Our target was a NUMOD4 domain-containing protein from Streptomyces, possibly just one domain of it. The site lay near its N-terminus, across short strands and their neighboring loops, and the binder was a nanobody.

Target sequence: MTEQWRSVEGFPGYQVSDEGRVVGRRGRVLNPGVCPRGYTRVILMRDAKRYNRSIHRLVLRAFADAPQESGVVGAHLNGNPRDNRLANLKWVSQSENLSHRKEHGTELLGERNGRAKLTEDDVRTIRKLAAIGRTCASLADEYDVMRGTVNKVITRESWRHVA

Starting nanobody: QVQLQESGGGLVQAGGSLRLSCAASGTRSSIIWDGWYRQAPGKQREWVAGIFAGGVTSYADFVKGRFTISRDNAKNTVFLQMNSLKPEDTAVYYCNRLTPSNLNKPRPWGKGTQVTVSS

Structure prediction before any mutation:
Amino acid sequence: MTEQWRSVEGFPGYQVSDEGRVVGRRGRVLNPGVCPRGYTRVILMRDAKRYNRSIHRLVLRAFADAPQESGVVGAHLNGNPRDNRLANLKWVSQSENLSHRKEHGTELLGERNGRAKLTEDDVRTIRKLAAIGRTCASLADEYDVMRGTVNKVITRESWRHVA
Amino acid sequence: QVQLQESGGGLVQAGGSLRLSCAASGTRSSIIWDGWYRQAPGKQREWVAGIFAGGVTSYADFVKGRFTISRDNAKNTVFLQMNSLKPEDTAVYYCNRLTPSNLNKPRPWGKGTQVTVSS
Repeated sequence: MTEQWRSVEGFPGYQVSDEGRVVGRRGRVLNPGVCPRGYTRVILMRDAKRYNRSIHRLVLRAFADAPQESGVVGAHLNGNPRDNRLANLKWVSQSENLSHRKEHGTELLGERNGRAKLTEDDVRTIRKLAAIGRTCASLADEYDVMRGTVNKVITRESWRHVA
Repeated sequence: QVQLQESGGGLVQAGGSLRLSCAASGTRSSIIWDGWYRQAPGKQREWVAGIFAGGVTSYADFVKGRFTISRDNAKNTVFLQMNSLKPEDTAVYYCNRLTPSNLNKPRPWGKGTQVTVSS
């Protein structure tokens, strides 16, 4: 009923709501873009420079306690990266985030030789981790593959038949 | 439903001051944001100042500390105190309100209030 609004840290002319809306200093509700990984993002202006920011992280930074440790990520509890209501968001550790894939029933595997270091389970996990804000670089490092390989997994240029 | 009425404009010499009012009437609803815009003849309407429900204010760069936006919740009125006025501040000034019911909808403009600054 009462949507709550808080200032966006570092961007005093913007506010974000616990339902995932962002309003700028000119009273305009920002229209989010969608990145290739499915996250909704907005462009914030500061000192005549453009800054691209994920809405779910803005909501979490405004309404949830700051993370105490590095390596935590913002997660969408229902797996929908466009649902940025605070109730659907949580700061999680990387290990907690990986266990999310088992809860979503992604344990069935089929394998393809062309990507020798990745399994279908790895592909599903990479896509879920990218969906909650892990970068291609961090995922490539974790799975010991090239950044381009991770990018092709995320954009579904490779592994198109894995759900 | 909610009607906004601008007032307080007038003719003033450069360096002078004016206080604009934006009175809201009709059905009361939650406020997300109030703001002031202005439009000079032959120019596009431009944002001047804004204030969120929690009191956080913002100003266009050209204001340079000369204007102050404020809200009196008891009177359901938003103000723009304009000091050190310059001829380039000459414009029709409009207020506008963002509420939960008009999110992502065009918000109609009122008649505005004319501010004329003579040199």

Every structure and binding effect we'll discuss was computed rather than measured, so however reasonable it sounds, it remains a prediction. Numbering runs sequentially along each chain, not by an antibody scheme.

At the outset, the nanobody's Trp33, Tyr37, Trp47 and Arg107 hydrogen-bonded to the backbone of the target's Arg25–Arg26–Gly27 loop. Around them, its Ile32, Phe52, Ser58, Leu98 and Leu103 packed against the target. This design was our first running best.

## Variant 1: CDR2

Let's begin with Phe52Leu and Ser58Gly, which made the modelled interaction much weaker. Phe52 had rested on the target's Gln15 and Val23, and Ser58 on its Arg25. Leucine gave up a flat ring and glycine a whole side chain, so lost packing may have been responsible. With no reliable pose for the variant, we couldn't separate the two.

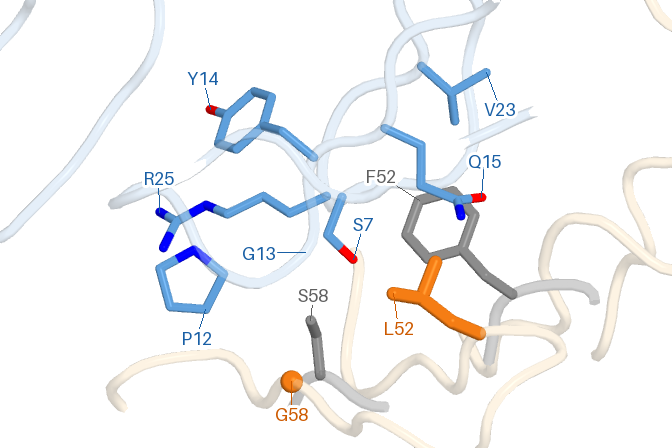
Phe52Leu and Ser58Gly near the target's Gln15, Val23 and Arg25, with old side chains in gray, new ones in orange and target residues in blue. In every panel, a dashed line is a polar contact in that particular model; the text follows the consensus of the predictions, so the two can differ.

## Variant 2: all three CDRs

With Trp33Tyr, Phe52Tyr and Leu98Ile, the nanobody was far less likely to bind, by the model, and had no convincing placement. Trp33 had lain along the target's Arg25–Gly27 loop, while Phe52 and Leu98 both touched its Val23. Each swap looked conservative, but an added hydroxyl or a shifted branch can disturb a close fit.

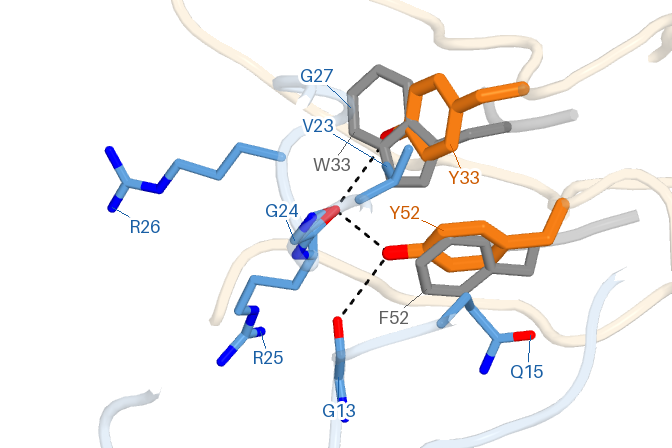
Phe52Tyr and Trp33Tyr beside the target's Gln15, Val23 and Arg25–Gly27 loop.

## Variant 3: CDR1 and CDR3

Next came Arg28Thr, Ile31Val and Leu103Ile, and the predicted effect was positive. The nanobody's positions 28 and 31 had no lasting target contact before or after. Leu103 had packed only on the target's Arg21, whereas Ile103 also reached Trp5 and Val29.

Isoleucine branches closer to the backbone, which may have suited this largely greasy patch, although Leu103Ile was never tested alone. All three mutations went forward into the new running best, where Phe52 also touched the target's Arg25.

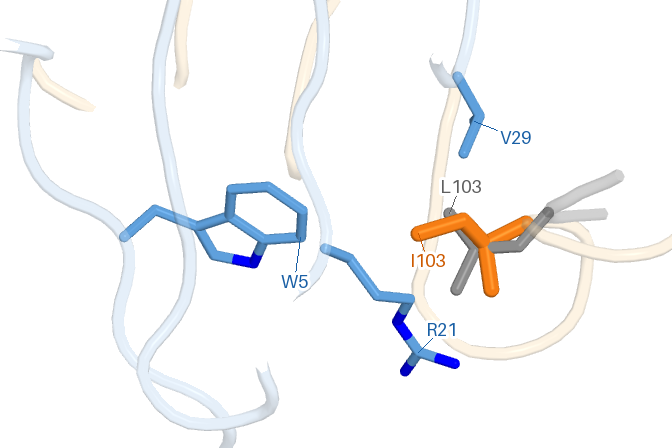
Leu103Ile among the target's Trp5, Arg21 and Val29.

## Variant 4: CDR2 and CDR3

The combination of Phe52Trp, Ser58Asp and Arg107Met was computed to be highly unfavorable. Tryptophan may have crowded the space Phe52 filled against the target's Gln15, Val23 and Arg25. Methionine lacked the side-chain donors of Arg107, which had hydrogen-bonded to the target's Gly27 backbone. You might expect Asp58 to pair with the target's Arg25, but no dependable pose emerged to support that.

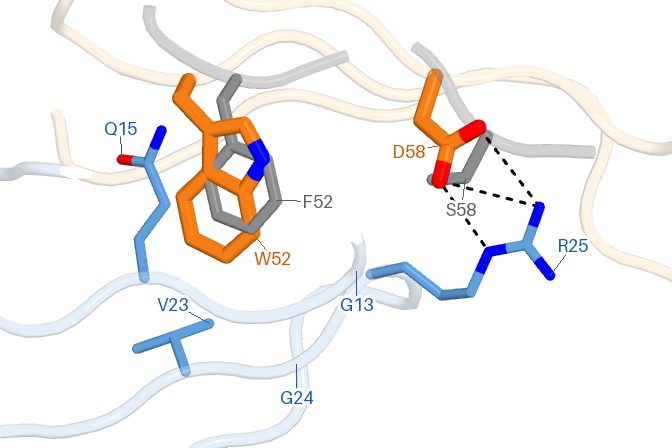
Phe52Trp and Ser58Asp near the target's Gln15, Val23 and Arg25.

## Variant 5: CDR1 and CDR2

A nanobody carrying Ile32Ser, Val56Asp and Ser58Thr was expected to be a much weaker binder, and the model couldn't settle its position. Ile32 had leaned on the target's Trp5, a ring that small, polar serine would probably cover poorly. Val56 had only grazed the target's Ser7, Pro12 and Gln15, and threonine added a branch where Ser58 met its Arg25.

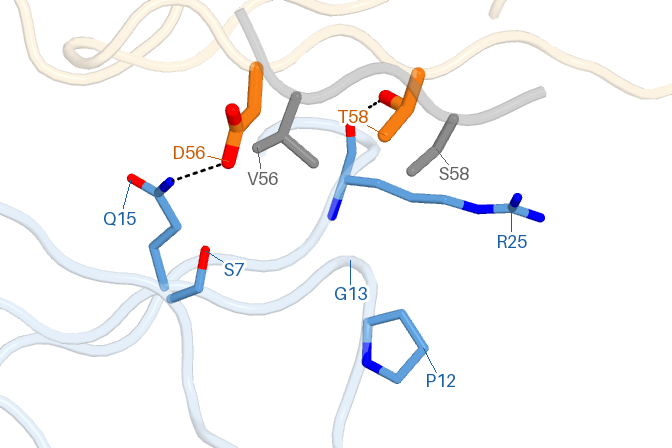
Val56Asp and Ser58Thr near the target's Ser7, Pro12, Gln15 and Arg25.

## Variant 6: positions 30 and 58

For Ser30Thr with Ser58Arg, the predicted effect was strongly negative, leaving no trustworthy pose. Ser30 had merely brushed the target's Thr2, so position 58 seemed the likelier cause. An arginine there would have brought a positive charge up against the target's Arg25, and repulsion was a reasonable guess.

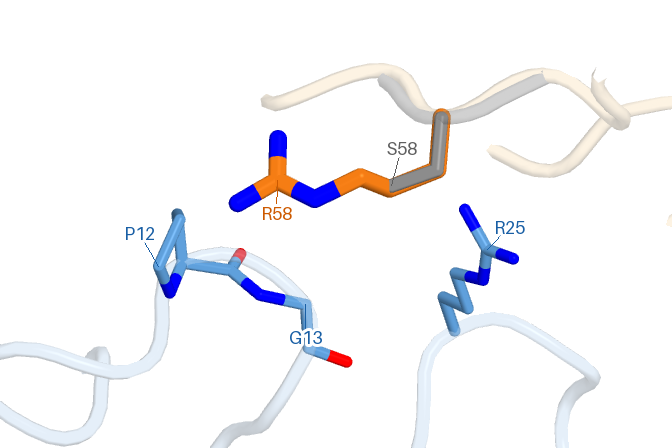
Ser58Arg, laid onto the earlier design's pose, beside the target's Pro12, Gly13 and Arg25.

## Variant 7: CDR3

Leu98Phe and Arg107Pro weakened the modelled interaction sharply, and the complex lost any clear arrangement. Leu98 had sat against the target's Val23 and Val29, where a rigid ring might not fit. Proline couldn't donate a hydrogen bond to the target's Gly27 in place of Arg107, and it may also have reshaped CDR3.

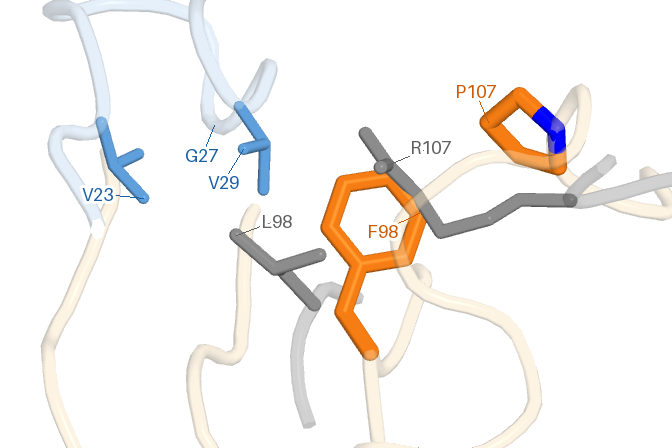
Leu98Phe and Arg107Pro by the target's Val23, Gly27 and Val29.

## Variant 8: positions 32, 56 and 107

What about Ile32Phe, Val56Ile and Arg107Phe? By the model, binding became far less likely, with no well-defined pose. Phenylalanine could in principle have stacked on the target's Trp5, but it needed more room than Ile32. Position 56 had made only glancing contacts, while position 107 again lost the polar side chain that had faced the target's Gly27.

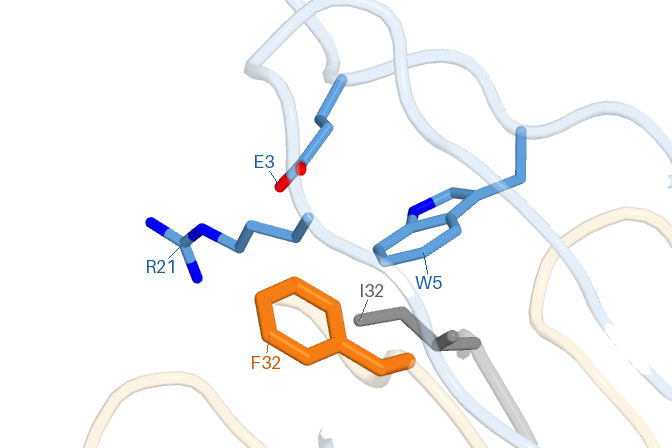
Ile32Phe near the target's Glu3, Trp5 and Arg21.

## Variant 9: positions 33, 56 and 105

Trp33Tyr, Val56Thr and Lys105Gly left the modelled interaction essentially unchanged. Tyr33 kept tryptophan's packing along the target's loop and its hydrogen bond to the Arg25 backbone, adding one to the Gly27 backbone. The nanobody's Tyr59 also gained a backbone hydrogen bond to Arg25. Position 56 stayed marginal, and 105 had no stable contact either way.

So extra hydrogen bonds brought no net predicted gain, and we kept the running best. Tyrosine's acceptance here did suggest that variant 2 had suffered from its other mutations.

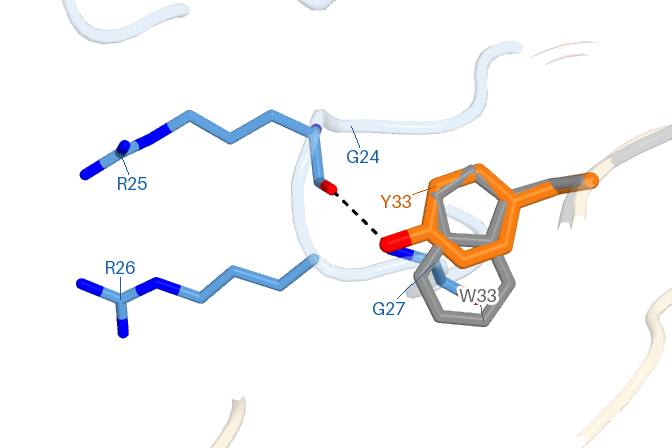
Trp33Tyr along the target's Gly24, Arg25, Arg26 and Gly27.

## Variant 10: positions 52, 103 and 104

Phe52Tyr, Ile103Tyr and Asn104Asp together were computed to be very unfavorable, and no credible pose remained. The hydroxyl at 52 may have lacked room or a partner near the target's Gln15, Val23 and Arg25. Tyrosine at 103 replaced a compact side chain nestled among the target's Trp5, Arg21 and Val29. Asn104 had only skimmed that Arg21, and any attraction from aspartate was evidently insufficient.

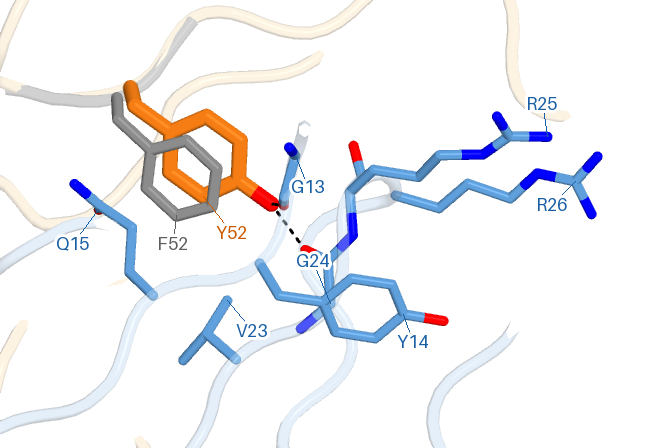
Phe52Tyr near the target's Gln15, Val23 and Arg25.

## Variant 11: positions 52, 56 and 58

When Phe52Tyr was joined by Val56His and Ser58Gln, the predicted effect was heavily negative. All three put larger, polar side chains into CDR2, which had faced the target's Pro12, Gln15, Val23 and Arg25. The model couldn't place the nanobody with any certainty, so we couldn't tell which fitted badly.

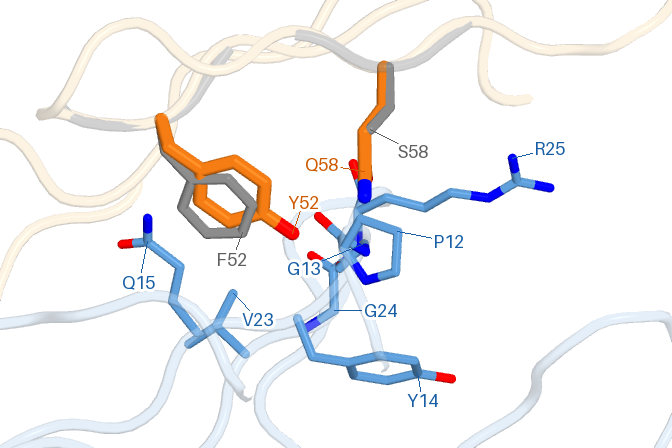
Phe52Tyr and Ser58Gln, superimposed on the earlier design's pose, near the target's Pro12, Gln15, Val23 and Arg25.

## Variant 12: positions 32, 52 and 107

Ile32Leu, Phe52Tyr and Arg107Gln gave what was expected to be a far weaker binder, again without a reliable pose. Leucine altered the shape presented to the target's Trp5, and glutamine may have been too short to reach its Gly27. Notice that every variant with Tyr52 had fared badly, which cast suspicion on that hydroxyl, though it always had company.

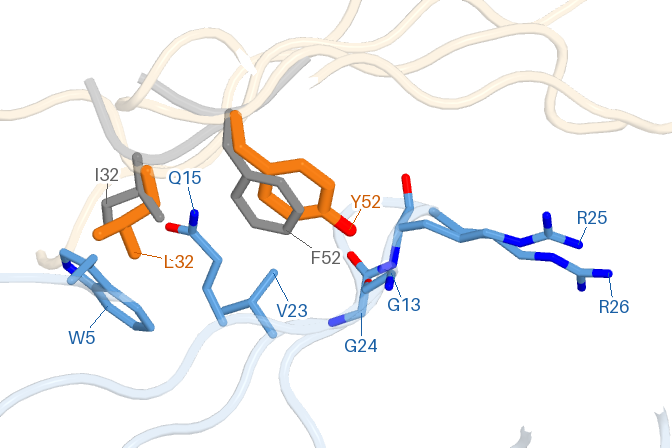
Phe52Tyr and Ile32Leu, placed on the earlier design's pose, near the target's Trp5, Gln15, Val23 and Arg25.

## Variant 13: positions 58, 98 and 104

The modelled interaction became much weaker with Ser58Thr, Leu98Asp and Asn104Val, and the binding arrangement was uncertain. Aspartate put a charge where Leu98 had covered the target's Val23 and Val29, and burying it against hydrocarbon would probably be costly. The changes beside the target's Arg25 and Arg21, at 58 and 104 respectively, may have contributed.

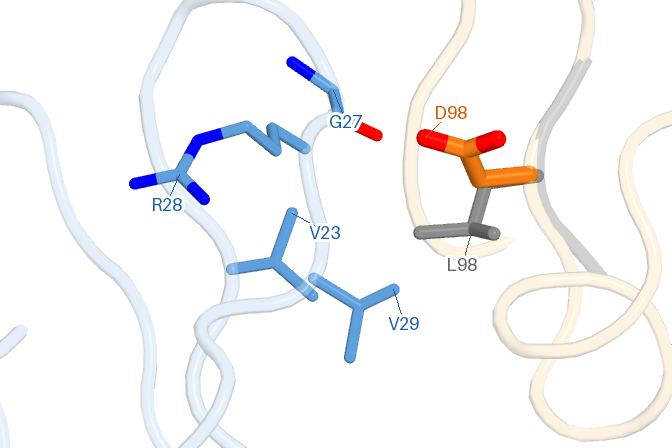
Leu98Asp, overlaid on the earlier design's pose, near the target's Val23, Gly27, Arg28 and Val29.

## Variant 14: positions 54 and 58

With Gly54Asp and Ser58Tyr, the nanobody was expected to be a stronger binder. Gly54 had made no consistent contact, but Asp54 hydrogen-bonded to the target's Gln15. Where Ser58 had touched only the target's Arg25, Tyr58 also packed on Pro12 and Gly13 and hydrogen-bonded to the Gly13 backbone.

Every earlier replacement at 58 had been non-aromatic and had come in a variant that did poorly. Perhaps tyrosine's flat ring and hydroxyl suited a surface that offered proline, arginine and exposed backbone. We couldn't divide the credit between the two mutations, and both entered the running best.

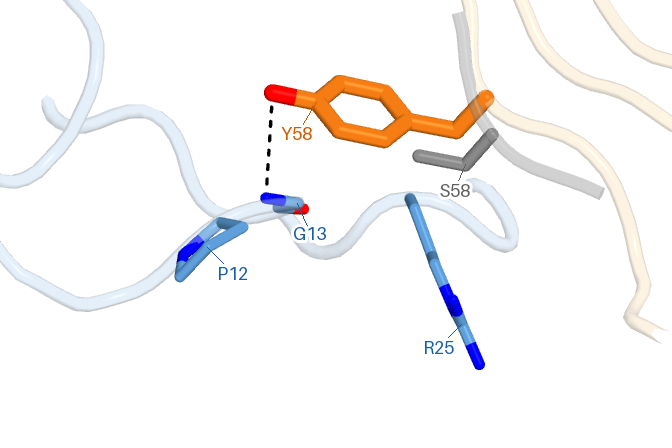
Ser58Tyr beside the target's Pro12, Gly13 and Arg25.

## Variant 15: positions 30 and 56

Ser30Pro and Val56Ser were computed to be about neutral. Proline, like serine, only brushed the target's Thr2. Val56 had no persistent contact in this running best, and Ser56 just grazed the target's Gln15. Both positions appeared peripheral, and neither mutation was kept.

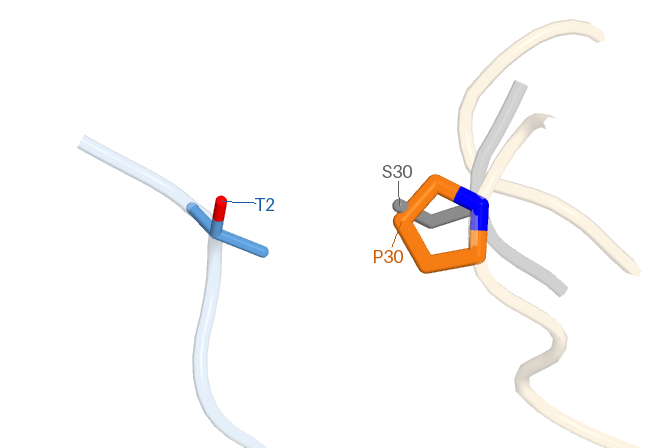
Ser30Pro next to the target's Thr2.

## Variant 16: positions 30 and 106

Pairing Ser30Pro with Pro106Glu made the nanobody less likely to bind, by the model. Position 30 still made only faint contact with the target's Thr2, and neither residue at 106 engaged the target steadily, so the contacts didn't explain it. Since Ser30Pro had just been tolerated, suspicion fell on Pro106Glu, perhaps through a loosening of CDR3.

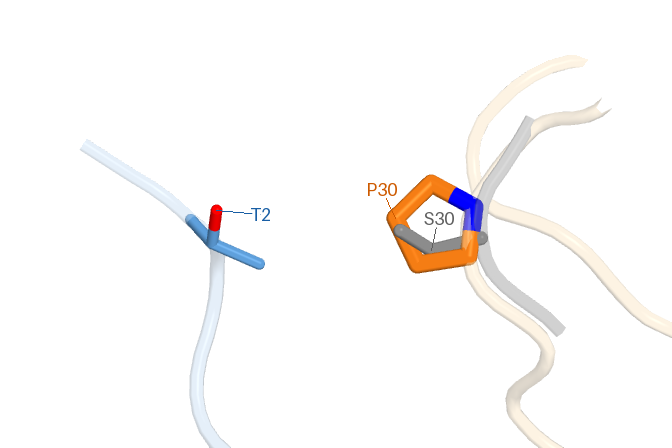
Ser30Pro near the target's Thr2.

## What the target wanted

The best design overall was variant 14, carrying Arg28Thr, Ile31Val, Gly54Asp, Ser58Tyr and Leu103Ile. It was expected to bind more strongly than the start, and its predicted interface was of moderate confidence.

Final nanobody: QVQLQESGGGLVQAGGSLRLSCAASGTTSSVIWDGWYRQAPGKQREWVAGIFADGVTYYADFVKGRFTISRDNAKNTVFLQMNSLKPEDTAVYYCNRLTPSNINKPRPWGKGTQVTVSS

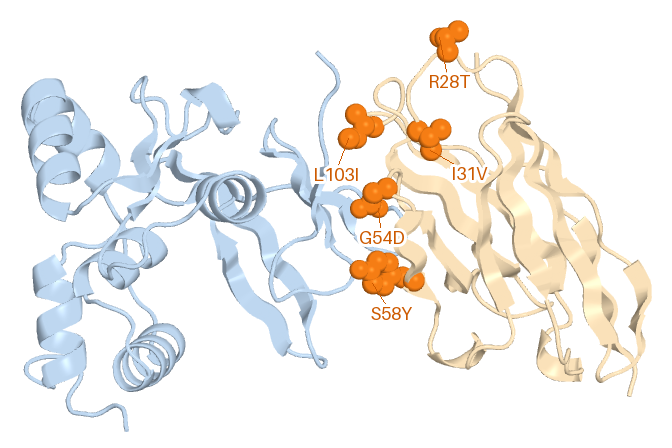
The whole final complex, with the target in pale blue, the nanobody in pale orange and side chains that differ from the start as orange spheres.

So what should you take away? The predictions favored holding the target's Arg25–Gly27 loop by its backbone, using the nanobody's Tyr37, Trp47, Arg107 and an aromatic at 33, either tryptophan or tyrosine. They favored aliphatic side chains for the greasy patch: Ile32 on the target's Trp5, Leu98 on its Val23 and Val29, and Ile103 among its Trp5, Arg21 and Val29. In CDR2, they favored Phe52 against the target's Gln15, Val23 and Arg25, Asp54 accepting a hydrogen bond from Gln15, and Tyr58 extending to Pro12 and Gly13.

The predictions argued against replacing the nanobody's Ile32, Phe52, Leu98 or Arg107, even conservatively, against non-aromatic substitutions at 58 and, more tentatively, against losing Pro106. Those mutations always came in groups, so treat each warning as an inference.